Mutating a nanobody against a Blastopirellula protein

The target is a carboxypeptidase regulatory-like domain-containing protein from Blastopirellula.

Target sequence: MTKTYRFCLWLLTVATTVSFGCSYDSGPPKYPVSGMVTYQGDPIPDGMIVFFPTEPGGGAQVGVKIVDGKYAGKTTDGVMRVYVEASRPGPMVKDDMGVMHESLDWYIPSKYNDQSTLTCEILPEDNKELNFDLK

Starting nanobody, numbered sequentially along the chain: QVQLQESGGGLVQAGGSLRLSCAASGSTIDNYRLTWYRQAPGKQREWVATMRTTGFTFYASSVEGRFTLSRDNAKNTVYLQMNSLKPEDTAVYYCNLITKKIQYWGQGTQVTVSS

This is the structural model for those sequences.
């Protein structure tokens, strides 16, 4: 214990000085992403773009708000599946008690969200003009 | 008639953890979107994280890696596990449920993170 402890203390001291840049309170680095999202030629006024890492260890899915067709946020790097959703006010509907509510119209087709095949690659740098033109 | 009840808020020191619950009651609920929002004093309400019926989840970049959604289907309850809390996470947390295109809101639960 003593000889191994003294040698391990030397190694631990070197390891602790190296590991005192502790990054345990932060996940993988995130990099800026920004761009435009349009649907049938129109900027999406109010929506969400979600980045899904496709590679093991890529972290959880990150969402970024779309406002007036623009989004800006941060996500991890790598190849991403991309999910876009948006809603707008819909017609008044009745609930089971007869109370009227303004409904939500989720107008982006499922091929751009639940069944999305959209992809992009996020580089370990600023990712500007990362645009999605949904048809 | 859906009703939502948040719980699990409180006072915690920075670096600590809390688990929020959003319990839904009223009728059988399927095809839902459950979202946590938060609002700090004097600030706009901020989206935090969303879970859909399928278990599909996604997070704001400010909380990804620290916050995790989970659910207990038997209790119609969605949990927000909040780890590595920061003073910036201090807010009233609101549960929002969308089902059959109608939005429902809880009354909120206070989370306070002291430095």

Every structure and every verdict on binding here comes from computation, not from experiment.

Round 1. Q: In the starting binder, our first reference, Ile98 of CDR3 rests against target Leu104. What does Ile98→His do? A: It is expected to hurt badly and is dropped. The variant cannot be placed reliably on the target, so its contacts are unknown. A polar ring is probably a poor partner for leucine.

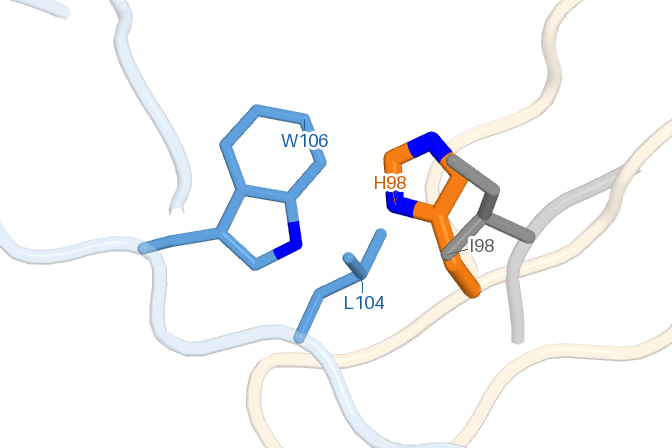
Ile98→His near target Leu104 and Trp106, with the old side chain gray, the new one orange and target residues blue. These views use one predicted model apiece and draw its polar contacts as dashes; the text follows the consensus of the predictions, so the two can differ.

Round 2. Q: Binder Lys101 makes a backbone-to-backbone hydrogen bond with target Leu104. How does Lys101→Asn fare? A: It outperforms the start in silico and becomes the reference. Asn101 keeps the bond and also leans on Leu104. Elsewhere, binder Ser61 meets target Lys74, while binder Gln1 leaves target Met97. A short, neutral, polar side chain may sit more comfortably beside this backbone pairing.

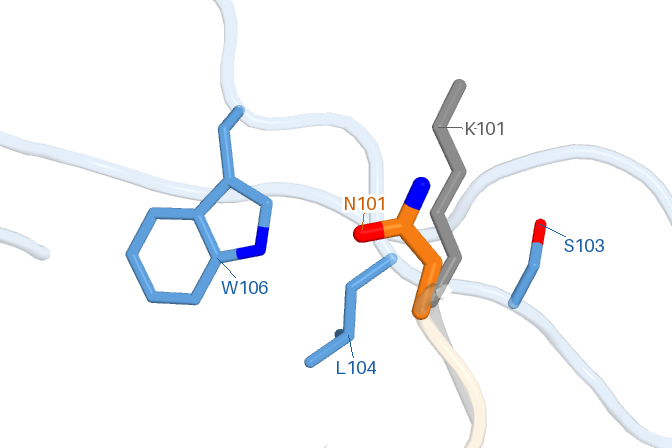
Lys101→Asn beside target Ser103, Leu104 and Trp106.

Round 3. Q: Binder Arg52 in CDR2 forms salt bridges with target Glu85 and Asp114, while binder Ile98 and Asn101 contact target Leu104. What follows from Arg52→Pro/Ile98→Leu/Asn101→Lys? A: The variant scores far below the reference. Pro52 finds no lasting partner, Leu98 touches target Leu104 and Trp106, and Lys101 touches target Ser103 without the backbone bond. Losing that bond and the salt bridges probably matters, though the blame cannot be divided.

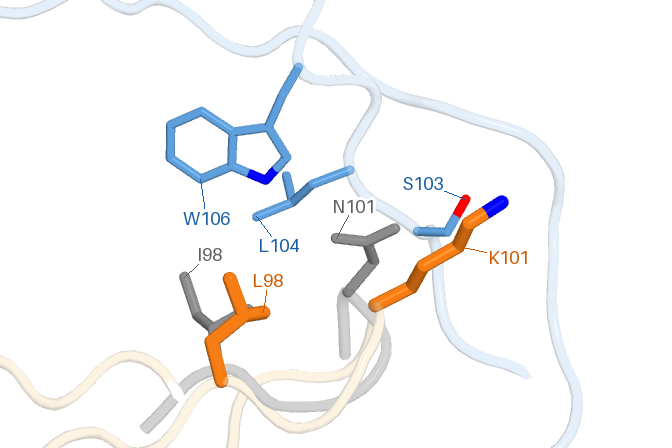
Asn101→Lys and Ile98→Leu with target Ser103, Leu104 and Trp106.

Round 4. Q: Binder Tyr59 touches target Ala60 and pairs its backbone with Gln61 and Gly63. Binder Asn101 bonds to target Leu104, and binder Ile102 lies against target Val93 and His101. What about Tyr59→Ile/Asn101→Ile/Ile102→Tyr? A: This set underperforms severely in silico, leaving no trustworthy complex to inspect. Tyrosine might be too bulky at position 102, but any of the mutations could contribute.

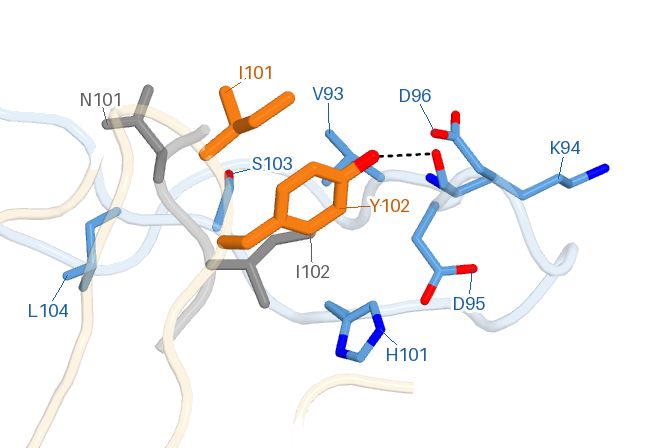
Ile102→Tyr and Asn101→Ile near target Val93, Asp95, His101 and Leu104.

Round 5. Q: Binder Arg52 pairs with target Glu85 and Asp114. Does Arg52→Lys change the picture? A: It scores level with the reference and is not adopted. Lys52 retains the Asp114 salt bridge and trades Glu85 for a hydrogen bond to target Tyr83, apparently an even exchange.

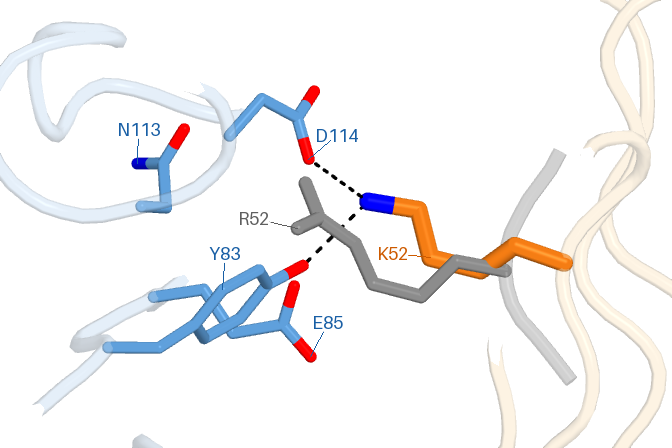
Arg52→Lys among target Tyr83, Glu85, Asn113 and Asp114.

Round 6. Q: Binder Arg33 in CDR1 forms a salt bridge with target Glu85 and lies against Trp106. What happens with Arg33→Asp? A: The design falls far below the reference, and its position on the target is uncertain. The likely cause is charge reversal: aspartate would face another acid, and it lacks arginine's reach toward the tryptophan ring.

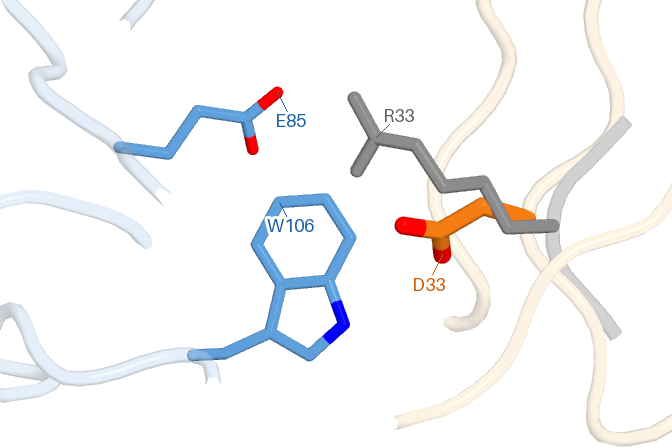
Arg33→Asp laid onto the earlier design's pose, with target Glu85 and Trp106.

Round 7. Q: Binder Arg33 engages target Glu85 and Trp106. Binder Phe56 touches target Val50, Phe52, Gln61 and Tyr83, and its neighbour Thr57 grazes Gln61. Where does Arg33→Ser/Phe56→Leu/Thr57→Asn land? A: It scores below the reference. Ser33 holds nothing consistently, Leu56 keeps only Phe52, and Asn57 still just brushes Gln61. Binder Arg52 also loses its bridge to target Asp114. Lost charge pairing is a plausible cause, although no mutation is isolated.

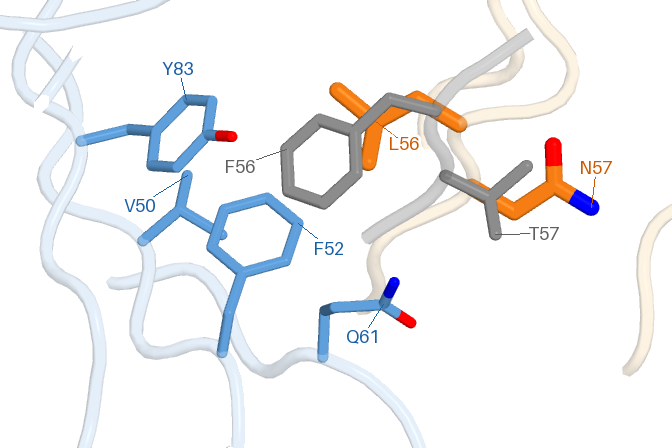
Phe56→Leu and Thr57→Asn with target Val50, Phe52, Gln61 and Tyr83.

Round 8. Q: Binder Phe58 in CDR2 sits on the target's strands at Met48, Val50 and Gln61. What does Phe58→Trp bring? A: Little difference is predicted, so the reference stands. The larger ring adds target Tyr83, but binder Phe56 loses target Phe52. These and other shifts may cancel out.

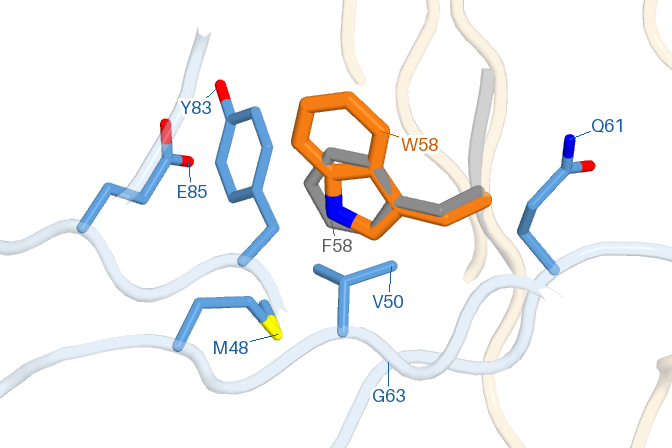
Phe58→Trp against target Met48, Val50, Gln61 and Tyr83.

Round 9. Q: Binder Ile102 in CDR3 contacts target Val93 and His101. How does Ile102→Val compare? A: It underperforms in silico. Val102 keeps His101 but no longer reaches Val93, suggesting that isoleucine's extra carbon supplies useful nonpolar contact.

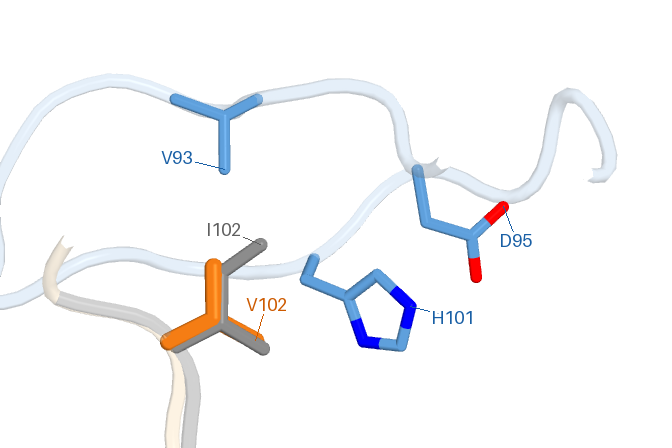
Ile102→Val beside target Val93, Asp95 and His101.

Round 10. Q: Binder Phe56 and Phe58 together cover target Met48, Val50, Phe52, Gln61 and Tyr83, while binder Gln103 touches target Leu104. What comes of Phe56→Tyr/Phe58→Leu/Gln103→Pro? A: The combination is expected to hurt greatly, and no dependable binding arrangement emerges. Proline may distort the CDR3 backbone, or leucine may cover too little of the strands, but neither idea is tested alone.

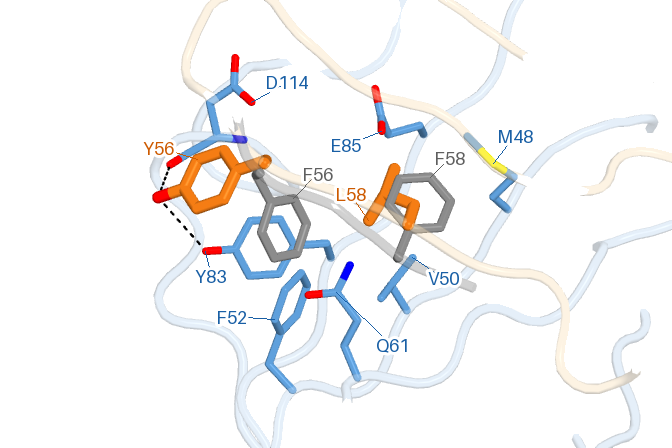
Phe56→Tyr and Phe58→Leu near target Met48, Val50, Phe52 and Tyr83.

Round 11. Q: Binder Arg33 meets target Glu85 and Trp106, binder Thr54 has no regular partner, and binder Phe56 covers the patch around target Phe52 and Tyr83. What of Arg33→His/Thr54→Asn/Phe56→His? A: It scores far below the reference, with a complex too uncertain to read. Histidine is polar and mostly uncharged, so it may replace neither arginine's salt bridge nor phenylalanine's oily face.

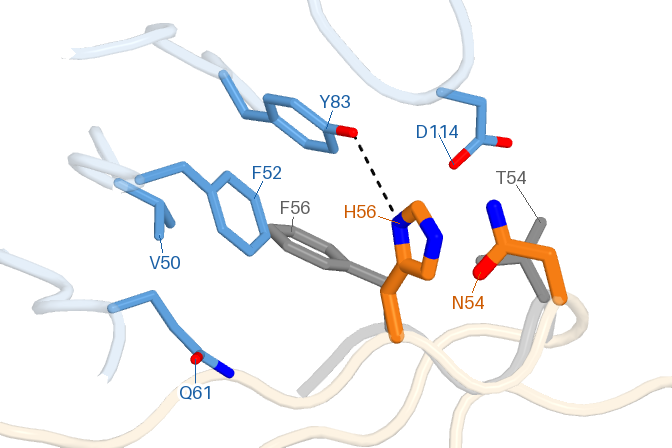
Phe56→His and Thr54→Asn near target Val50, Phe52, Tyr83 and Asp114.

Round 12. Q: Return to binder Ile102, against target Val93 and His101. What does Ile102→Thr do? A: It underperforms heavily in silico and cannot be docked with confidence. Threonine is about the size of valine, so its larger penalty suggests that a hydroxyl is unwelcome here.

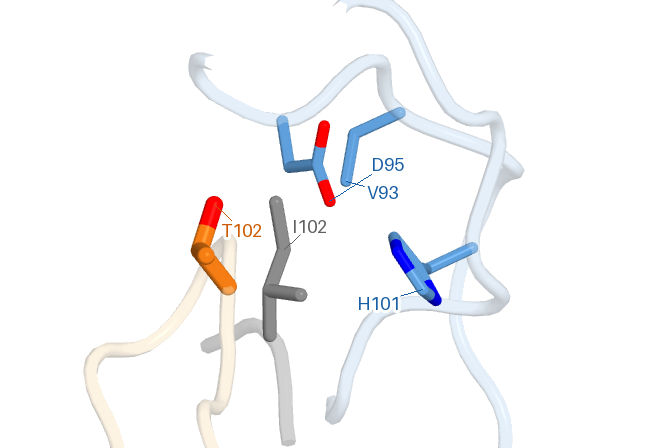
Ile102→Thr beside target Val93, Asp95 and His101.

Round 13. Q: Binder Ile29 makes no lasting target contact, binder Arg52 bridges to target Glu85 and Asp114, and binder Phe58 rests on target Met48, Val50 and Gln61. How does Ile29→Val/Arg52→Lys/Phe58→Trp fare? A: It scores above the reference and replaces it, carrying Asn101 along. Val29 stays out of the interface. Lys52 bonds to target Tyr83 and Asp114, and Trp58 covers target Met48, Val50, Tyr83 and Glu85. Binder Phe56 gains target Arg81 and Asp114, while binder Tyr59 leaves target Ala60. Lys52 and Trp58 are each neutral alone, so they may cooperate around Tyr83, though an indirect effect of Val29 remains possible.

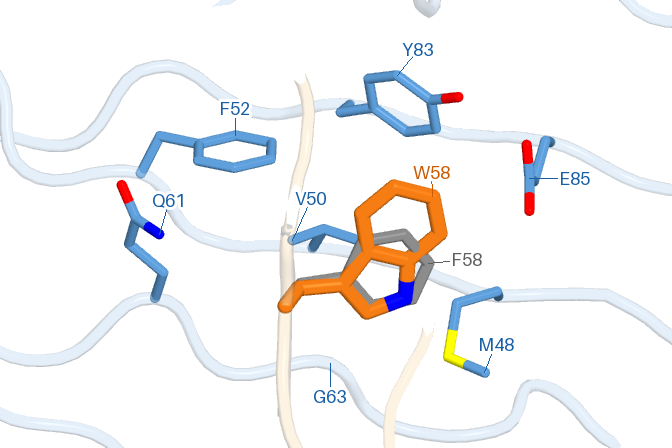
Phe58→Trp among target Met48, Val50, Tyr83 and Glu85.

Round 14. Q: Binder Tyr32 has no stable target partner. Binder Phe56 now touches target Phe52, Arg81, Tyr83 and Asp114, and binder Ile102 touches target Val93, Asp95 and His101. What about Tyr32→Asp/Phe56→Leu/Ile102→Val? A: It roughly ties the reference and is not kept. Asp32 remains unengaged, Leu56 retains only Phe52, and Val102 loses Asp95. Binder Thr57 gains a hydrogen bond to target Gln61, and binder Trp58 trades target Glu85 for Phe52, which may compensate.

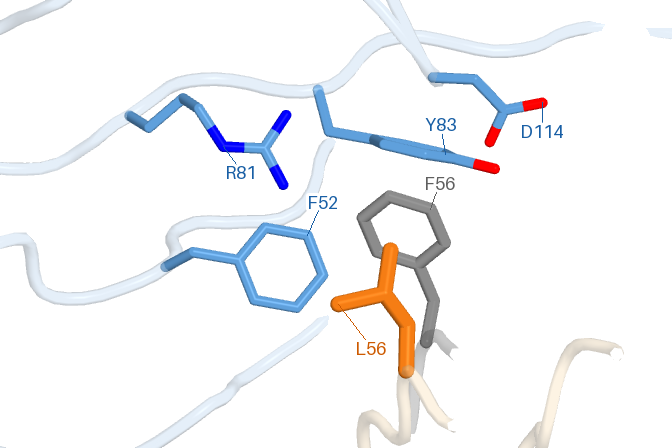
Phe56→Leu with target Phe52, Arg81, Tyr83 and Asp114.

Round 15. Q: Take binder Phe56 again, on target Phe52, Arg81, Tyr83 and Asp114. What does Phe56→Leu do alone? A: It is expected neither to help nor to hurt, and Phe56 stays. Leu56 touches Phe52 and Tyr83, and binder Trp58 also reaches Phe52. With tryptophan nearby, a smaller hydrophobic side chain seems sufficient.

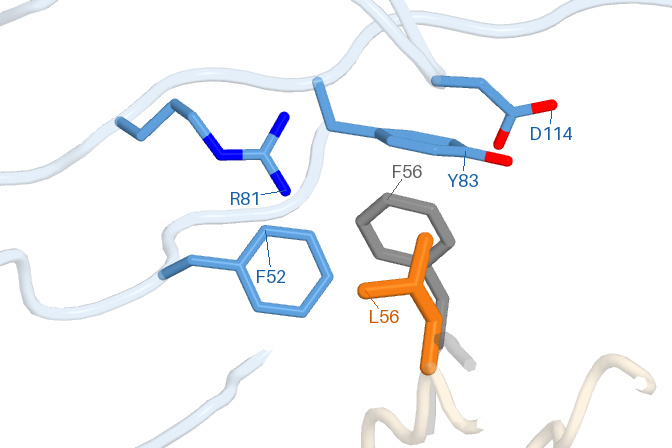
Phe56→Leu beside target Phe52, Arg81, Tyr83 and Asp114.

Round 16. Q: Binder Lys52 bonds to target Tyr83 and Asp114, binder Trp58 covers target Met48, Val50, Tyr83 and Glu85, and binder Tyr59 pairs with the target backbone at Gln61 and Gly63. Where does Lys52→Asn/Trp58→Tyr/Tyr59→Leu land? A: It scores below the reference. Asn52 only skims Asp114. Tyr58 swaps Tyr83 for Gln61 and hydrogen-bonds to Glu85, while Leu59 preserves the backbone pairing. Binder Phe56 loses target Arg81 and Asp114. The missing salt bridge and reduced cover of Tyr83 are both reasonable suspects.

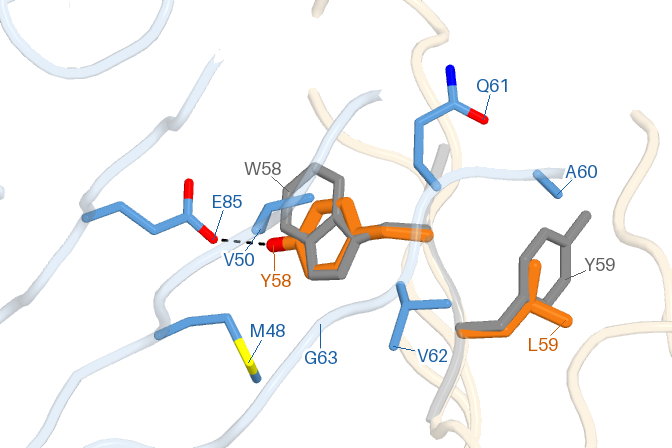
Trp58→Tyr and Tyr59→Leu near target Met48, Val50, Gln61, Gly63 and Glu85.

Round 17. Q: Binder Ile102 contacts target Val93, Asp95 and His101. How does Ile102→Val fare alone in this reference? A: It is expected to hurt. Val102 loses Asp95, and new hydrogen bonds from binder Gln103 to target Glu102 apparently do not repay the loss. The tie in round 14 may therefore depend on the accompanying mutations.

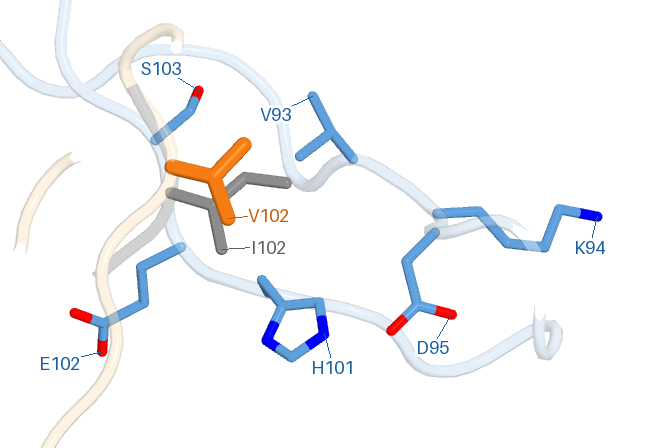
Ile102→Val with target Val93, Asp95, His101 and Glu102.

Round 18. Q: Binder Asn101 shares a backbone hydrogen bond with target Leu104. What does Asn101→Val do? A: It underperforms the reference in silico. Val101 keeps the bond and adds packing against target Ser103 and Leu104, so the contacts do not explain the result.

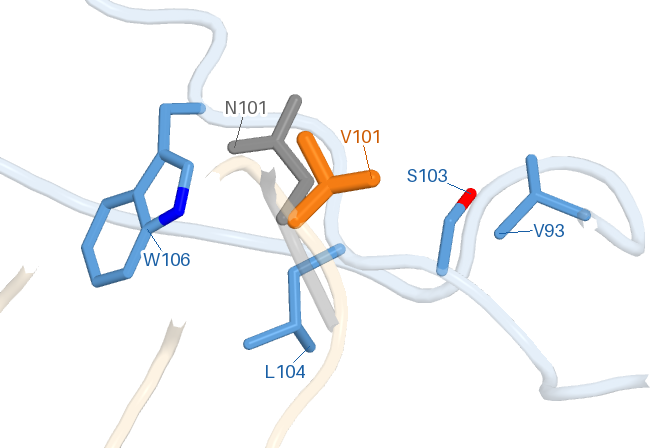
Asn101→Val near target Val93, Ser103, Leu104 and Trp106.

The best design overall is the reference from round 13, carrying Ile29→Val/Arg52→Lys/Phe58→Trp/Lys101→Asn. It scores above the start, and its interface is predicted with confidence.

Final sequence: QVQLQESGGGLVQAGGSLRLSCAASGSTVDNYRLTWYRQAPGKQREWVATMKTTGFTWYASSVEGRFTLSRDNAKNTVYLQMNSLKPEDTAVYYCNLITKNIQYWGQGTQVTVSS

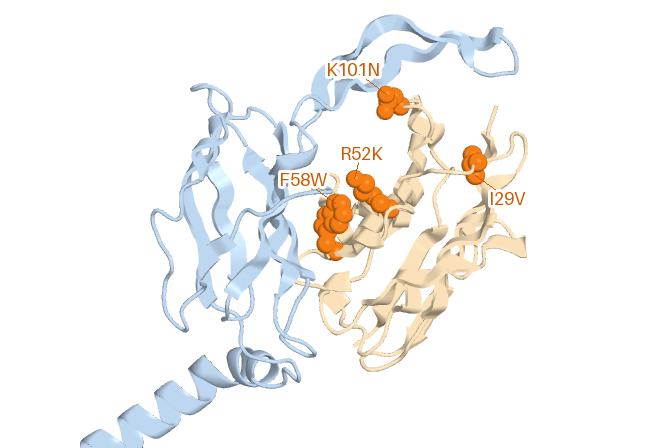
The whole final complex, with the target pale blue, the binder pale orange and side chains that differ from the start as orange spheres.

What does this target want from a binder? The predictions favor positive charges facing its acids: binder Arg33 at target Glu85, and lysine or arginine at binder position 52 for target Asp114. They favor hydrophobic cover over target Met48, Val50, Phe52 and Tyr83, supplied in the best design by binder Phe56 and Trp58 alongside Lys52. In that setting, leucine also serves at position 56.

Binder positions 59 and 101 pair with the target's backbone, and asparagine is the preferred side chain of those tried at 101. Also in CDR3, the predictions favor Ile98 against target Leu104 and Ile102 against target Val93, Asp95 and His101. They argue against an acid at binder position 33, histidine at 98, valine at 101, and shortening or adding polarity at 102. Extra contacts alone do not guarantee better predicted binding.